# Designing a nanobody against ribosome-binding factor A

This site on ribosome-binding factor A from Fulvimarina manganoxydans posed a problem of mixed chemistry. Nonpolar patches on its helices and strands lay close to charged side chains, so a binder had to cover greasy surface without leaving charges unpartnered. All structures and binding effects described here were computed, and none was tested experimentally.

Target sequence: MRDDMDRIETLIRSRIEEDFTNVPIVRVDVKPDTDEDGEDILWVRVIFDGQPADLDRRAVLKSIGRLRDVLEDIDVYDFPVISFASLADVHAASSA

Starting nanobody: QVQLVESGGGSVQAGGSLRLSCVASGDTSLLLVMGWFRQAPGKEREGVAALEVDSGKTYYADSVKGRFTVSLDNAKNTVYLQMNSLKPEDTALYYCAAGAGSTALWHRPELYNYWGQGTQVTVSA

The two are predicted to dock like this:
């Protein structure tokens, strides 16, 4: 276990908040993993407080490149695989 | 809140064809990837095919390339899997899946937020 995961999570959350200013970002979960070729990836789950329509689909599609740019600045080359979920969807899943 | 409902499964002889449908309902505005997985008894669930909603780009497991086709009807929020030249090895419970993420690892279940309950496909020799 290493302190760089906290740094990575903070950097990712900060960049996401810069890119998605129209909705509050509730939580960003980051989990390391590897692909089938053994290359390092980061699962990034972004939980936001709002409706799915409040997110800009084009900004969502560009988010990988933007996260790679900021991660490379701190010599992190793990590939970010990003998904978004609304807070309402997360609450509905736990209530069921 | 998204629900996925599969249909079109059944029994067919080897060499036959089936077309699966998956209807997405609810707040579908962030569905960016839709795909199909399958699970045979005693085996791990595996990715079969996926489609990027906005670009229409498709992805296939090697075992189904040339035989299966995934497609999307945006007006009906429905993704299809056309399965041709079916083999007994294709027998499985087929699941529809959808998510709001990248397609870099389209075959990994972690990419997908929503899952259907599955439709059975049985291919007899």
């Amino acid at each position: 276990m290493r302190d760089d995961m906290d740094r990575i999570e903070t950097l990712i959350r900060s960049r996401i908040e810069e890119d998605f200013t129209n909705v509050p970002i509730v939580r960003v979960d980051v989990k390391p993993d590897t692909d089938e070729d053994g290359e390092d990836i980061l699962w990034v789950r972004v939980i936001f407080d709002g409706q799915p329509a409040d997110l800009d689909r084009r900004a969502v599609l560009k988010s990988i490149g933007r996260l790679r740019d900021v991660l490379e600045d701190i010599d992190v080359y793990d590939f970010p695989v990003i998904s978004f979920a609304s807070l309402a969807d997360v609450h509905a899943a736990s209530s069921a | 809140q998204v629900q996925l409902v599969e249909s079109g499964g059944g029994s067919v002889q080897a060499g036959g064809s089936l077309r699966l449908s998956c209807v997405a309902s609810g707040d579908t505005s962030l569905l960016l990837v839709m795909g199909w997985f399958r699970q045979a008894p005693g085996k791990e669930r595996e990715g079969v095919a996926a489609l990027e909603v906005d670009s229409g780009k498709t992805y296939y497991a090697d075992s189904v390339k040339g035989r299966f086709t995934v497609s999307l009807d945006n007006a009906k929020n429905t993704v299809y899997l056309q399965m041709n030249s079916l083999k007994p090895e294709d027998t499985a419970l087929y699941y529809c899946a959808a998510g709001a993420g990248s397609t870099a690892l389209w075959h990994r279940p972690e990419l997908y937020n929503y899952w259907g309950q599955g439709t059975q496909v049985t291919v007899s020799a």

Numbering runs sequentially along each chain, without an antibody scheme. Binder residues are identified by position, while names such as R57 always denote the target. Each round modified the template, the best design up to that point.

## Round 1: positions 27, 30 and 54

The substitutions were D to S at position 27 and L to G at 30, both in CDR1, and D to F at 54 in CDR2. The CDR1 residues had rested against P52, the leucine also against L55, and position 54 had formed a salt bridge with R57. In simulations, the variant was predicted to bind less favorably than the template, which was retained. No reliable pose emerged; giving up packing and a charge pair together may have cost too much.

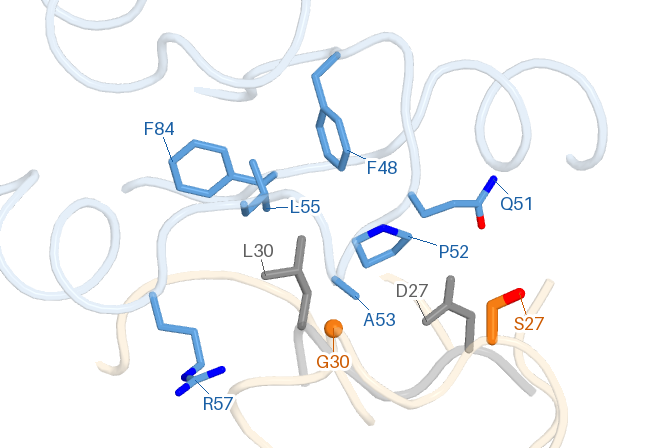
L to G at position 30 and D to S at 27 near P52, L55 and R57, with old side chains gray, new ones orange and target residues blue. Only one of the repeated predictions is pictured each time, with dashes for its possible hydrogen bonds; the description keeps to bonds found in a majority of the models.

## Round 2: positions 100 and 114

CDR3 received A to R at position 100 and Y to D at 114. The alanine had shared a backbone hydrogen bond with F84, and the tyrosine had hydrogen-bonded to D89. The modeled complex appeared more stable, and this variant became the template. Arginine kept the backbone bond and added a salt bridge to D89, while aspartate made no lasting contact. The new charge pair was a plausible, though not isolated, source of the gain.

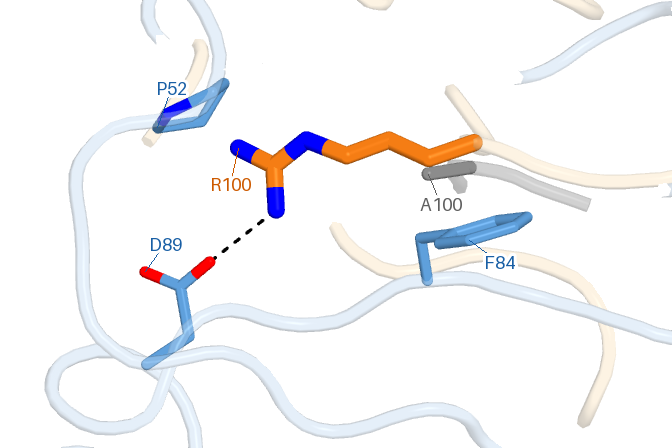
A to R at position 100, with P52, F84 and D89.

## Round 3: position 111

L to Y at position 111 replaced a CDR3 residue that had only grazed W43, V81 and I82. The predicted interface was much less stable, so the template stayed. The variant could not be placed with confidence, perhaps because this version of the loop could not accommodate the ring.

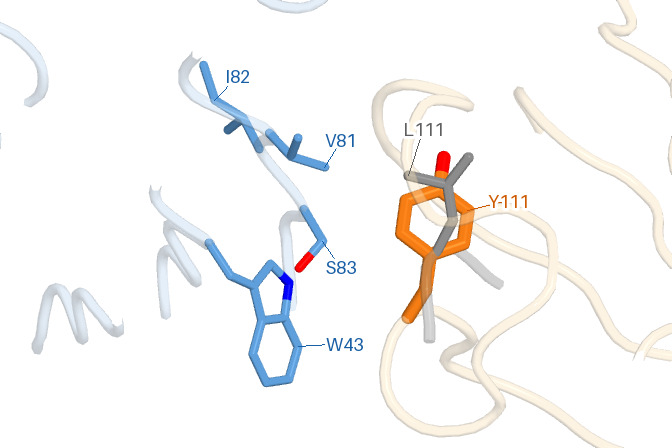
L to Y at position 111, with W43, V81 and I82.

## Round 4: positions 102 and 111

S to F at position 102, whose backbone had bonded to that of I82, accompanied L to Y at 111, previously in light contact with the strands. One would expect this variant to bind far more weakly than the template, and it was dropped. The pose was again uncertain, so the second ring had not rescued the tyrosine in this background.

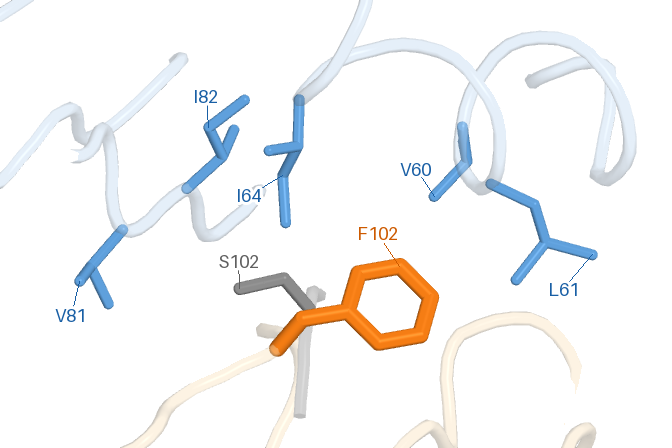
S to F at position 102, with V60, L61, I64 and I82.

## Round 5: positions 29, 54 and 105

This round combined S to T at position 29, D to F at 54 and L to R at 105. Serine had hydrogen-bonded to A53 and R57, aspartate had paired with R57 and touched L61, and leucine had covered I41, W43 and V81. Predicted binding was about equal to that of the template, which stood. Threonine and phenylalanine offered only packing, against P52 and A53 and against R57 respectively. Arginine kept V81 and formed salt bridges with D35 and E39, possibly offsetting the lost polar contacts.

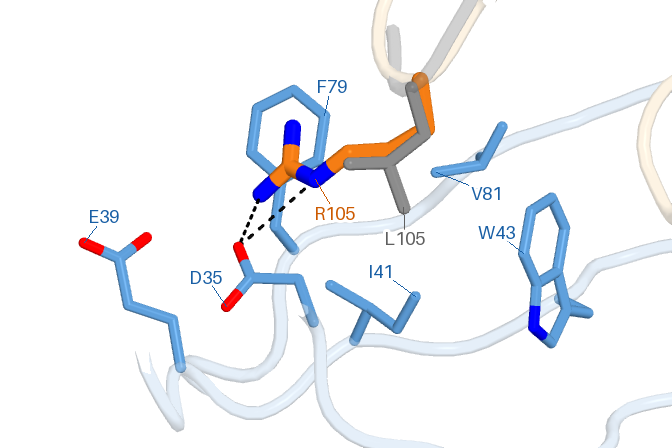
L to R at position 105, with D35, E39, I41 and V81.

## Round 6: positions 31, 102 and 104

The substitutions were L to E at position 31, S to K at 102 and A to L at 104. The first two positions had made backbone hydrogen bonds to R57 and I82 respectively, and the alanine had touched F79. With these installed, the nanobody was predicted to be a far inferior binder and was discarded. No dependable pose was found, although a lysine charge beside nonpolar I64 was one possible liability.

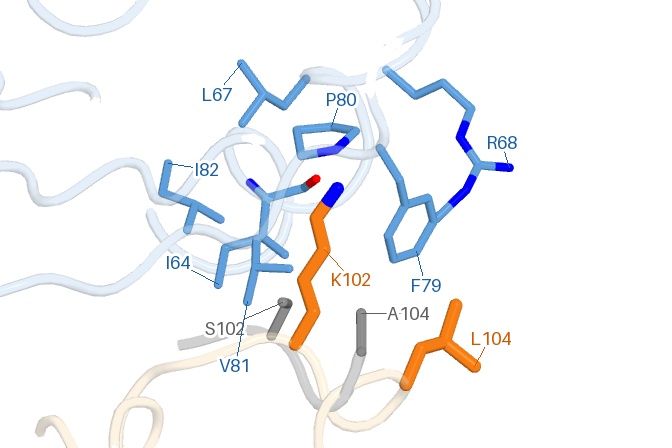
S to K at position 102 and A to L at 104, overlaid on the template's pose near I64, F79 and I82.

## Round 7: position 54

D to N at position 54 neutralized the residue that had paired with R57 and touched L61. The variant was expected to bind less favorably, leaving the template in place. Asparagine made a hydrogen bond to R57 instead of the salt bridge, and position 100 lost its backbone bond to F84. Since the two side chains are similar in shape, the charge probably mattered.

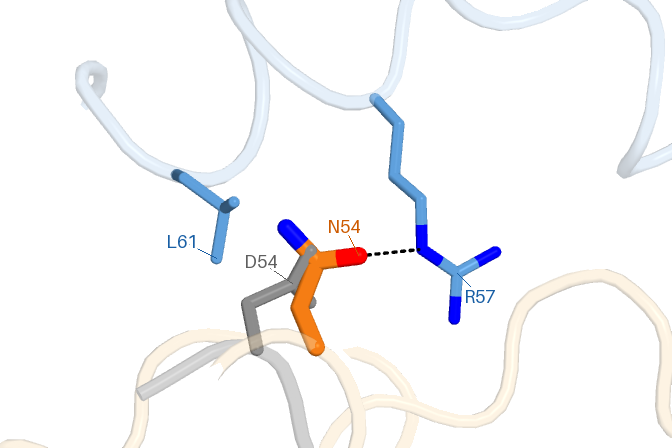
D to N at position 54, with R57 and L61.

## Round 8: position 105

L to N at position 105 replaced the side chain lying across I41, W43 and V81. The computed complex appeared much less stable and was not kept. Its pose was unresolved. A short amide presumably could neither cover this patch nor form the salt bridges that arginine had.

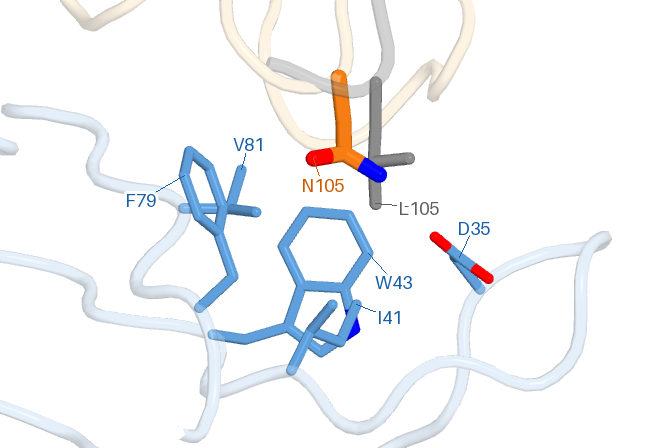
L to N at position 105, with I41, W43 and V81.

## Round 9: positions 29 and 54

S to T at position 29 and D to Y at 54 altered the residues that had engaged A53, R57 and L61. The interface was plausibly far less stable in the model, and the template remained. No trustworthy pose resulted. Round 5 had tolerated a similar pair, so either its arginine at 105 had compensated or tyrosine fitted worse than phenylalanine.

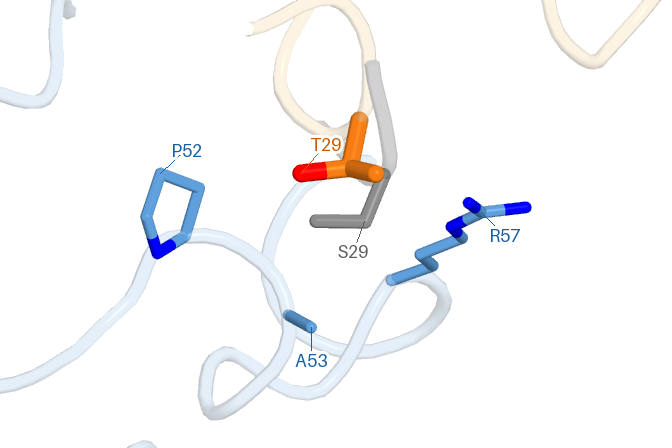
S to T at position 29, with P52, A53 and R57.

## Round 10: position 102

S to F at position 102 was tried alone, where the backbone had bonded to I82. Much weaker binding was expected, and the template was unchanged. The ring reached L61 and I64, but the I82 bond disappeared and position 32 left L61. In this loop, the added bulk may have displaced the backbone.

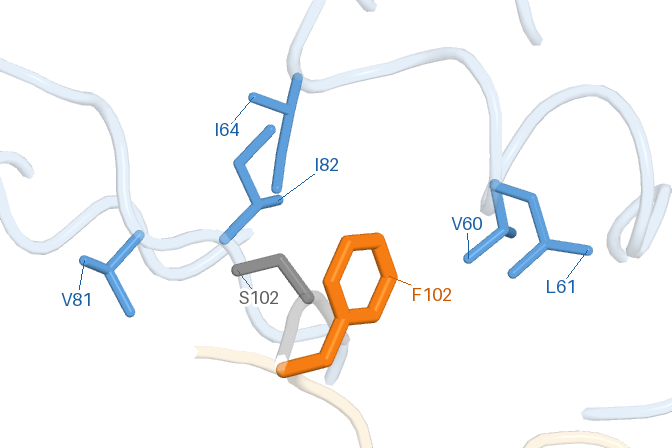
S to F at position 102, with L61, I64 and I82.

## Round 11: position 105

L to D at position 105 changed the residue covering I41, W43 and V81. Computed binding was far worse than the template's, and the variant was set aside without a credible pose. Aspartate likely sacrificed nonpolar contact while bringing negative charge close to D35.

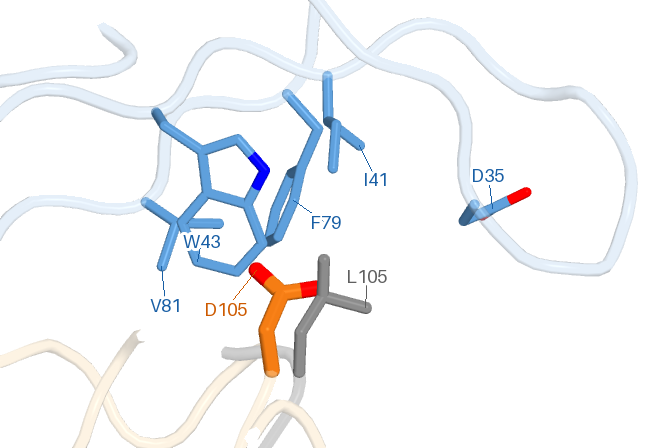
L to D at position 105, overlaid on the template's pose near D35, I41 and W43.

## Round 12: positions 99, 104 and 114

CDR3 received G to V at position 99, A to G at 104 and D to Y at 114. Only the alanine had held a steady contact, with F79. The result was predicted to be a superior binder and became the template. Valine met S83, the restored tyrosine packed against and hydrogen-bonded to D89, and glycine merely brushed the surface. Removing an acid near D89 may also have helped, but the contributions could not be separated.

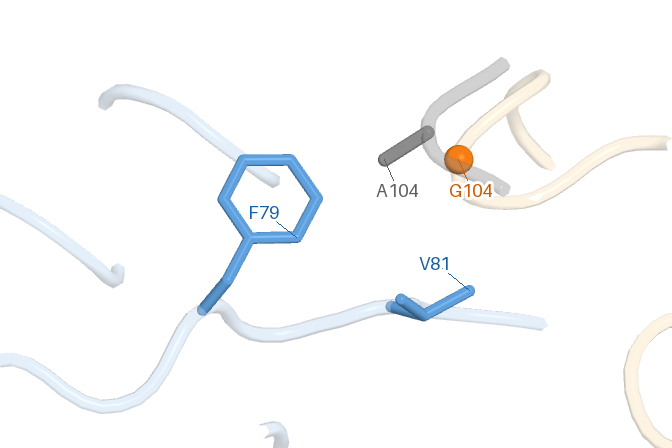
A to G at position 104, with F79 and V81.

## Round 13: positions 99 and 105

V to T at position 99 changed the contact with S83, and L to A at 105 shortened the side chain spanning D35, I41, W43 and V81. Modeled binding was less favorable, so both were rejected. Threonine scarcely reached S83, and alanine only skimmed W43 and V81, suggesting that reduced packing was responsible.

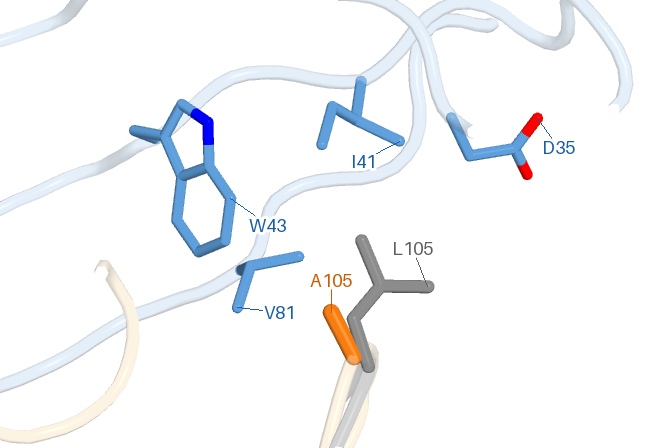
L to A at position 105, with I41, W43 and V81.

## Round 14: position 113

N to R at position 113 replaced a CDR3 residue hydrogen-bonded to R45. The modeled complex appeared more stable, and the substitution was carried forward. Arginine lay against A85 and V90, while position 111 settled onto W43. No new salt bridge appeared, so the benefit probably came from packing by the long side chain.

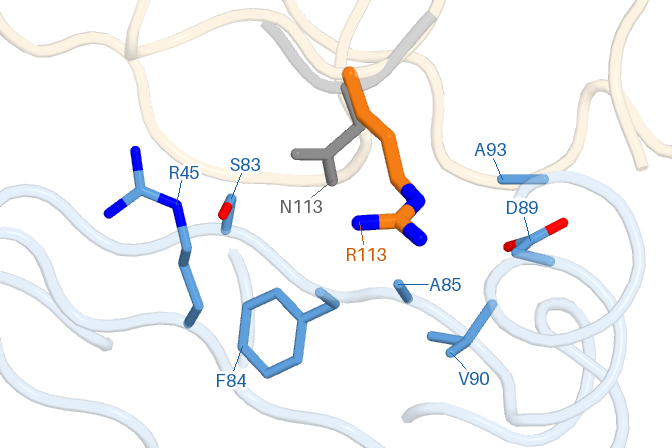
N to R at position 113, with R45, A85 and V90.

## Round 15: positions 30, 100 and 104

The substitutions were L to G at position 30, R to L at 100 and G to K at 104. Leucine had touched L55 and R57, arginine had engaged P52, F84 and D89, and glycine had grazed F79 and V81. The predicted interface was much less stable, and the template stayed. The new leucine kept the F84 backbone bond and reached L55 and V60, while lysine packed against F79 and V81. These contacts apparently could not repay the lost D89 salt bridge and CDR1 packing.

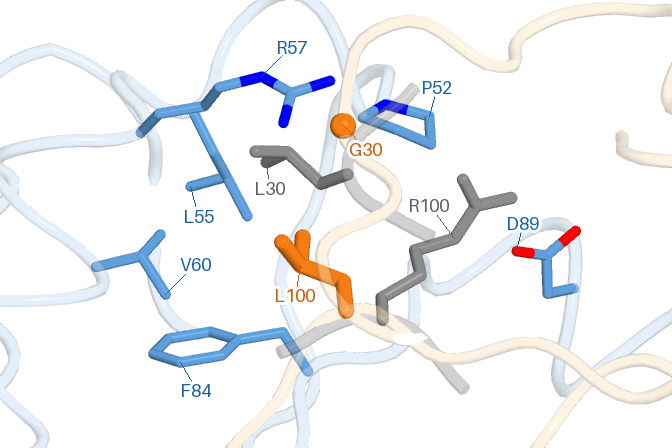
R to L at position 100 and L to G at 30, with L55, R57, F84 and D89.

## Round 16: positions 27, 101 and 105

D to S at position 27 joined G to D at 101 and L to P at 105. Aspartate had touched P52, glycine had sat loosely by V60, I82 and F84, and leucine had covered its strand patch. One would expect far weaker binding, and none was adopted. With no reliable pose the cause stayed open, though a buried acid or a proline-constrained loop could each have contributed.

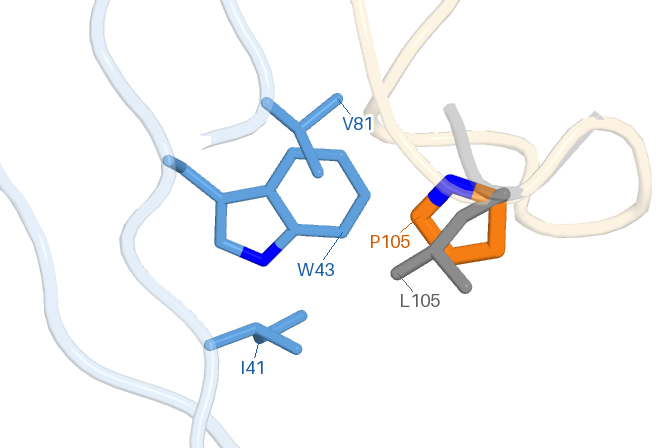
L to P at position 105, overlaid on the template's pose near I41, W43 and V81.

## Round 17: positions 102 and 107

S to F at position 102, by now only lightly touching I64 and I82, was paired with H to Q at 107, which had hydrogen-bonded to E36. Predicted binding was worse than that of the template, which was kept. Phenylalanine packed against I64 with the I82 backbone bond in place, whereas glutamine found no steady partner. Losing E36 may have outweighed any benefit from the ring.

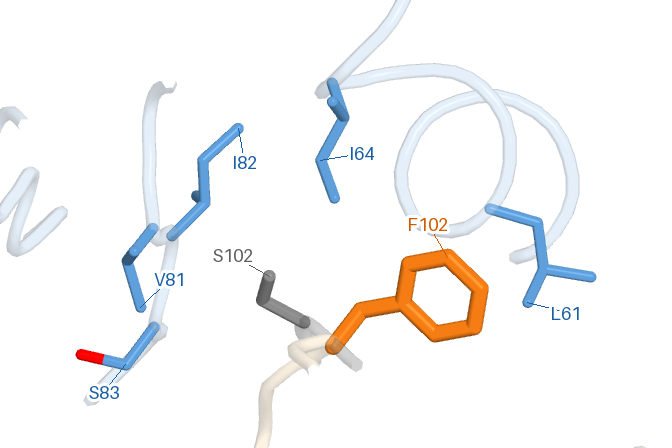
S to F at position 102, with L61, I64 and I82.

## Round 18: positions 29, 102 and 111

This round made S to V at position 29, S to F at 102 and L to Y at 111. The old residues had respectively touched P52 and A53, grazed I64 and I82, and rested on W43. The variant was predicted to be a superior binder and became the template. Valine kept P52, phenylalanine covered V60, L61 and I64 while its backbone bonded to I82, and tyrosine added a hydrogen bond to D33 while keeping W43. The same aromatic pair had fared badly in round 4, so the intervening CDR3 changes or the valine presumably allowed it to fit.

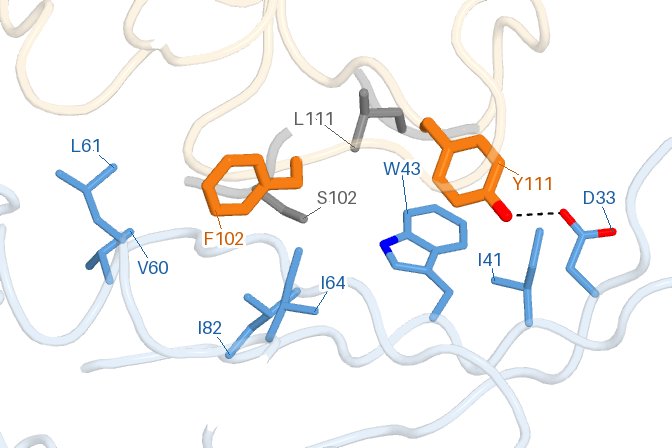
S to F at position 102 and L to Y at 111, with D33, W43, V60, L61 and I64.

## Round 19: positions 54, 100 and 102

The substitutions were D to S at position 54, R to K at 100 and F to L at 102. They replaced the salt-bridge partners of R57 and D89 and the ring lying on the helix. Computed binding was far less favorable, and the template was retained. No convincing pose remained, perhaps because three anchors had been disturbed at once.

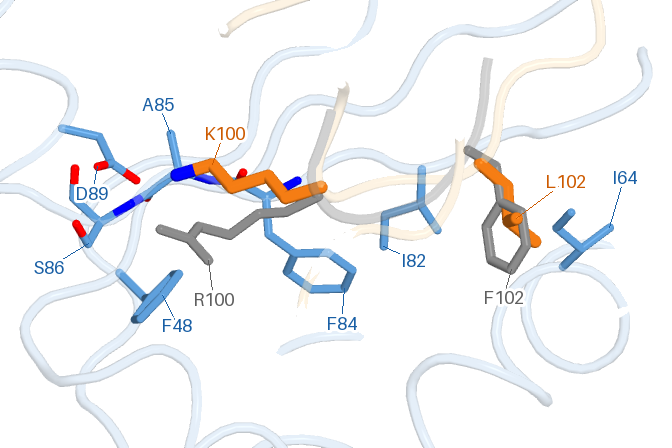
F to L at position 102 and R to K at 100, overlaid on the template's pose near I64, F84 and D89.

## What the target wanted

The round 18 design was the best overall, with a confidently modeled interface and far better predicted binding than the start. It carried V at position 29, V at 99, R at 100, F at 102, G at 104, Y at 111 and R at 113.

Final sequence: QVQLVESGGGSVQAGGSLRLSCVASGDTVLLLVMGWFRQAPGKEREGVAALEVDSGKTYYADSVKGRFTVSLDNAKNTVYLQMNSLKPEDTALYYCAAVRGFTGLWHRPEYYRYWGQGTQVTVSA

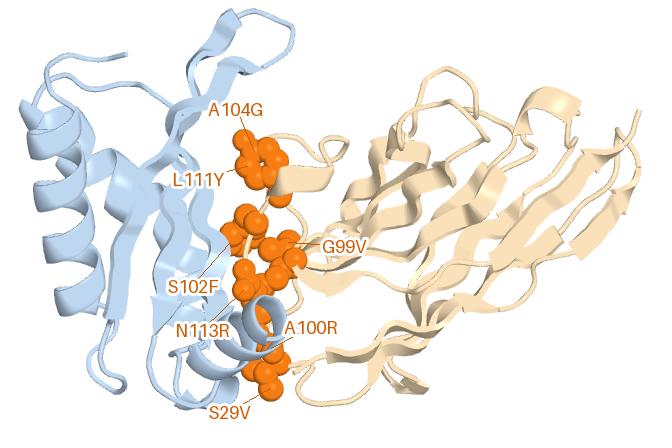
The final complex, with the target pale blue, the binder pale orange and side chains that differ from the start as orange spheres.

The predictions favored a CDR3 whose backbone bonded to F84 and I82 through positions 100 and 102. They also favored partners for the surrounding charges: aspartate at 54 for R57, arginine at 100 and tyrosine at 114 for D89, histidine at 107 for E36, and arginine at 108 for D33. Packing came from leucine at 30 against the helical face, leucine at 105 against I41 and a long arginine at 113 against A85.

Aromatic residues at 102 and 111 were favored only together, alongside valine at 29 and the revised CDR3. The predictions argued against short polar or acidic residues at 105 and against neutralizing 54 without compensation. Variants that put glycine at 30, shortened 105 or replaced arginine at 100 also fared worse, though always in combination with other substitutions.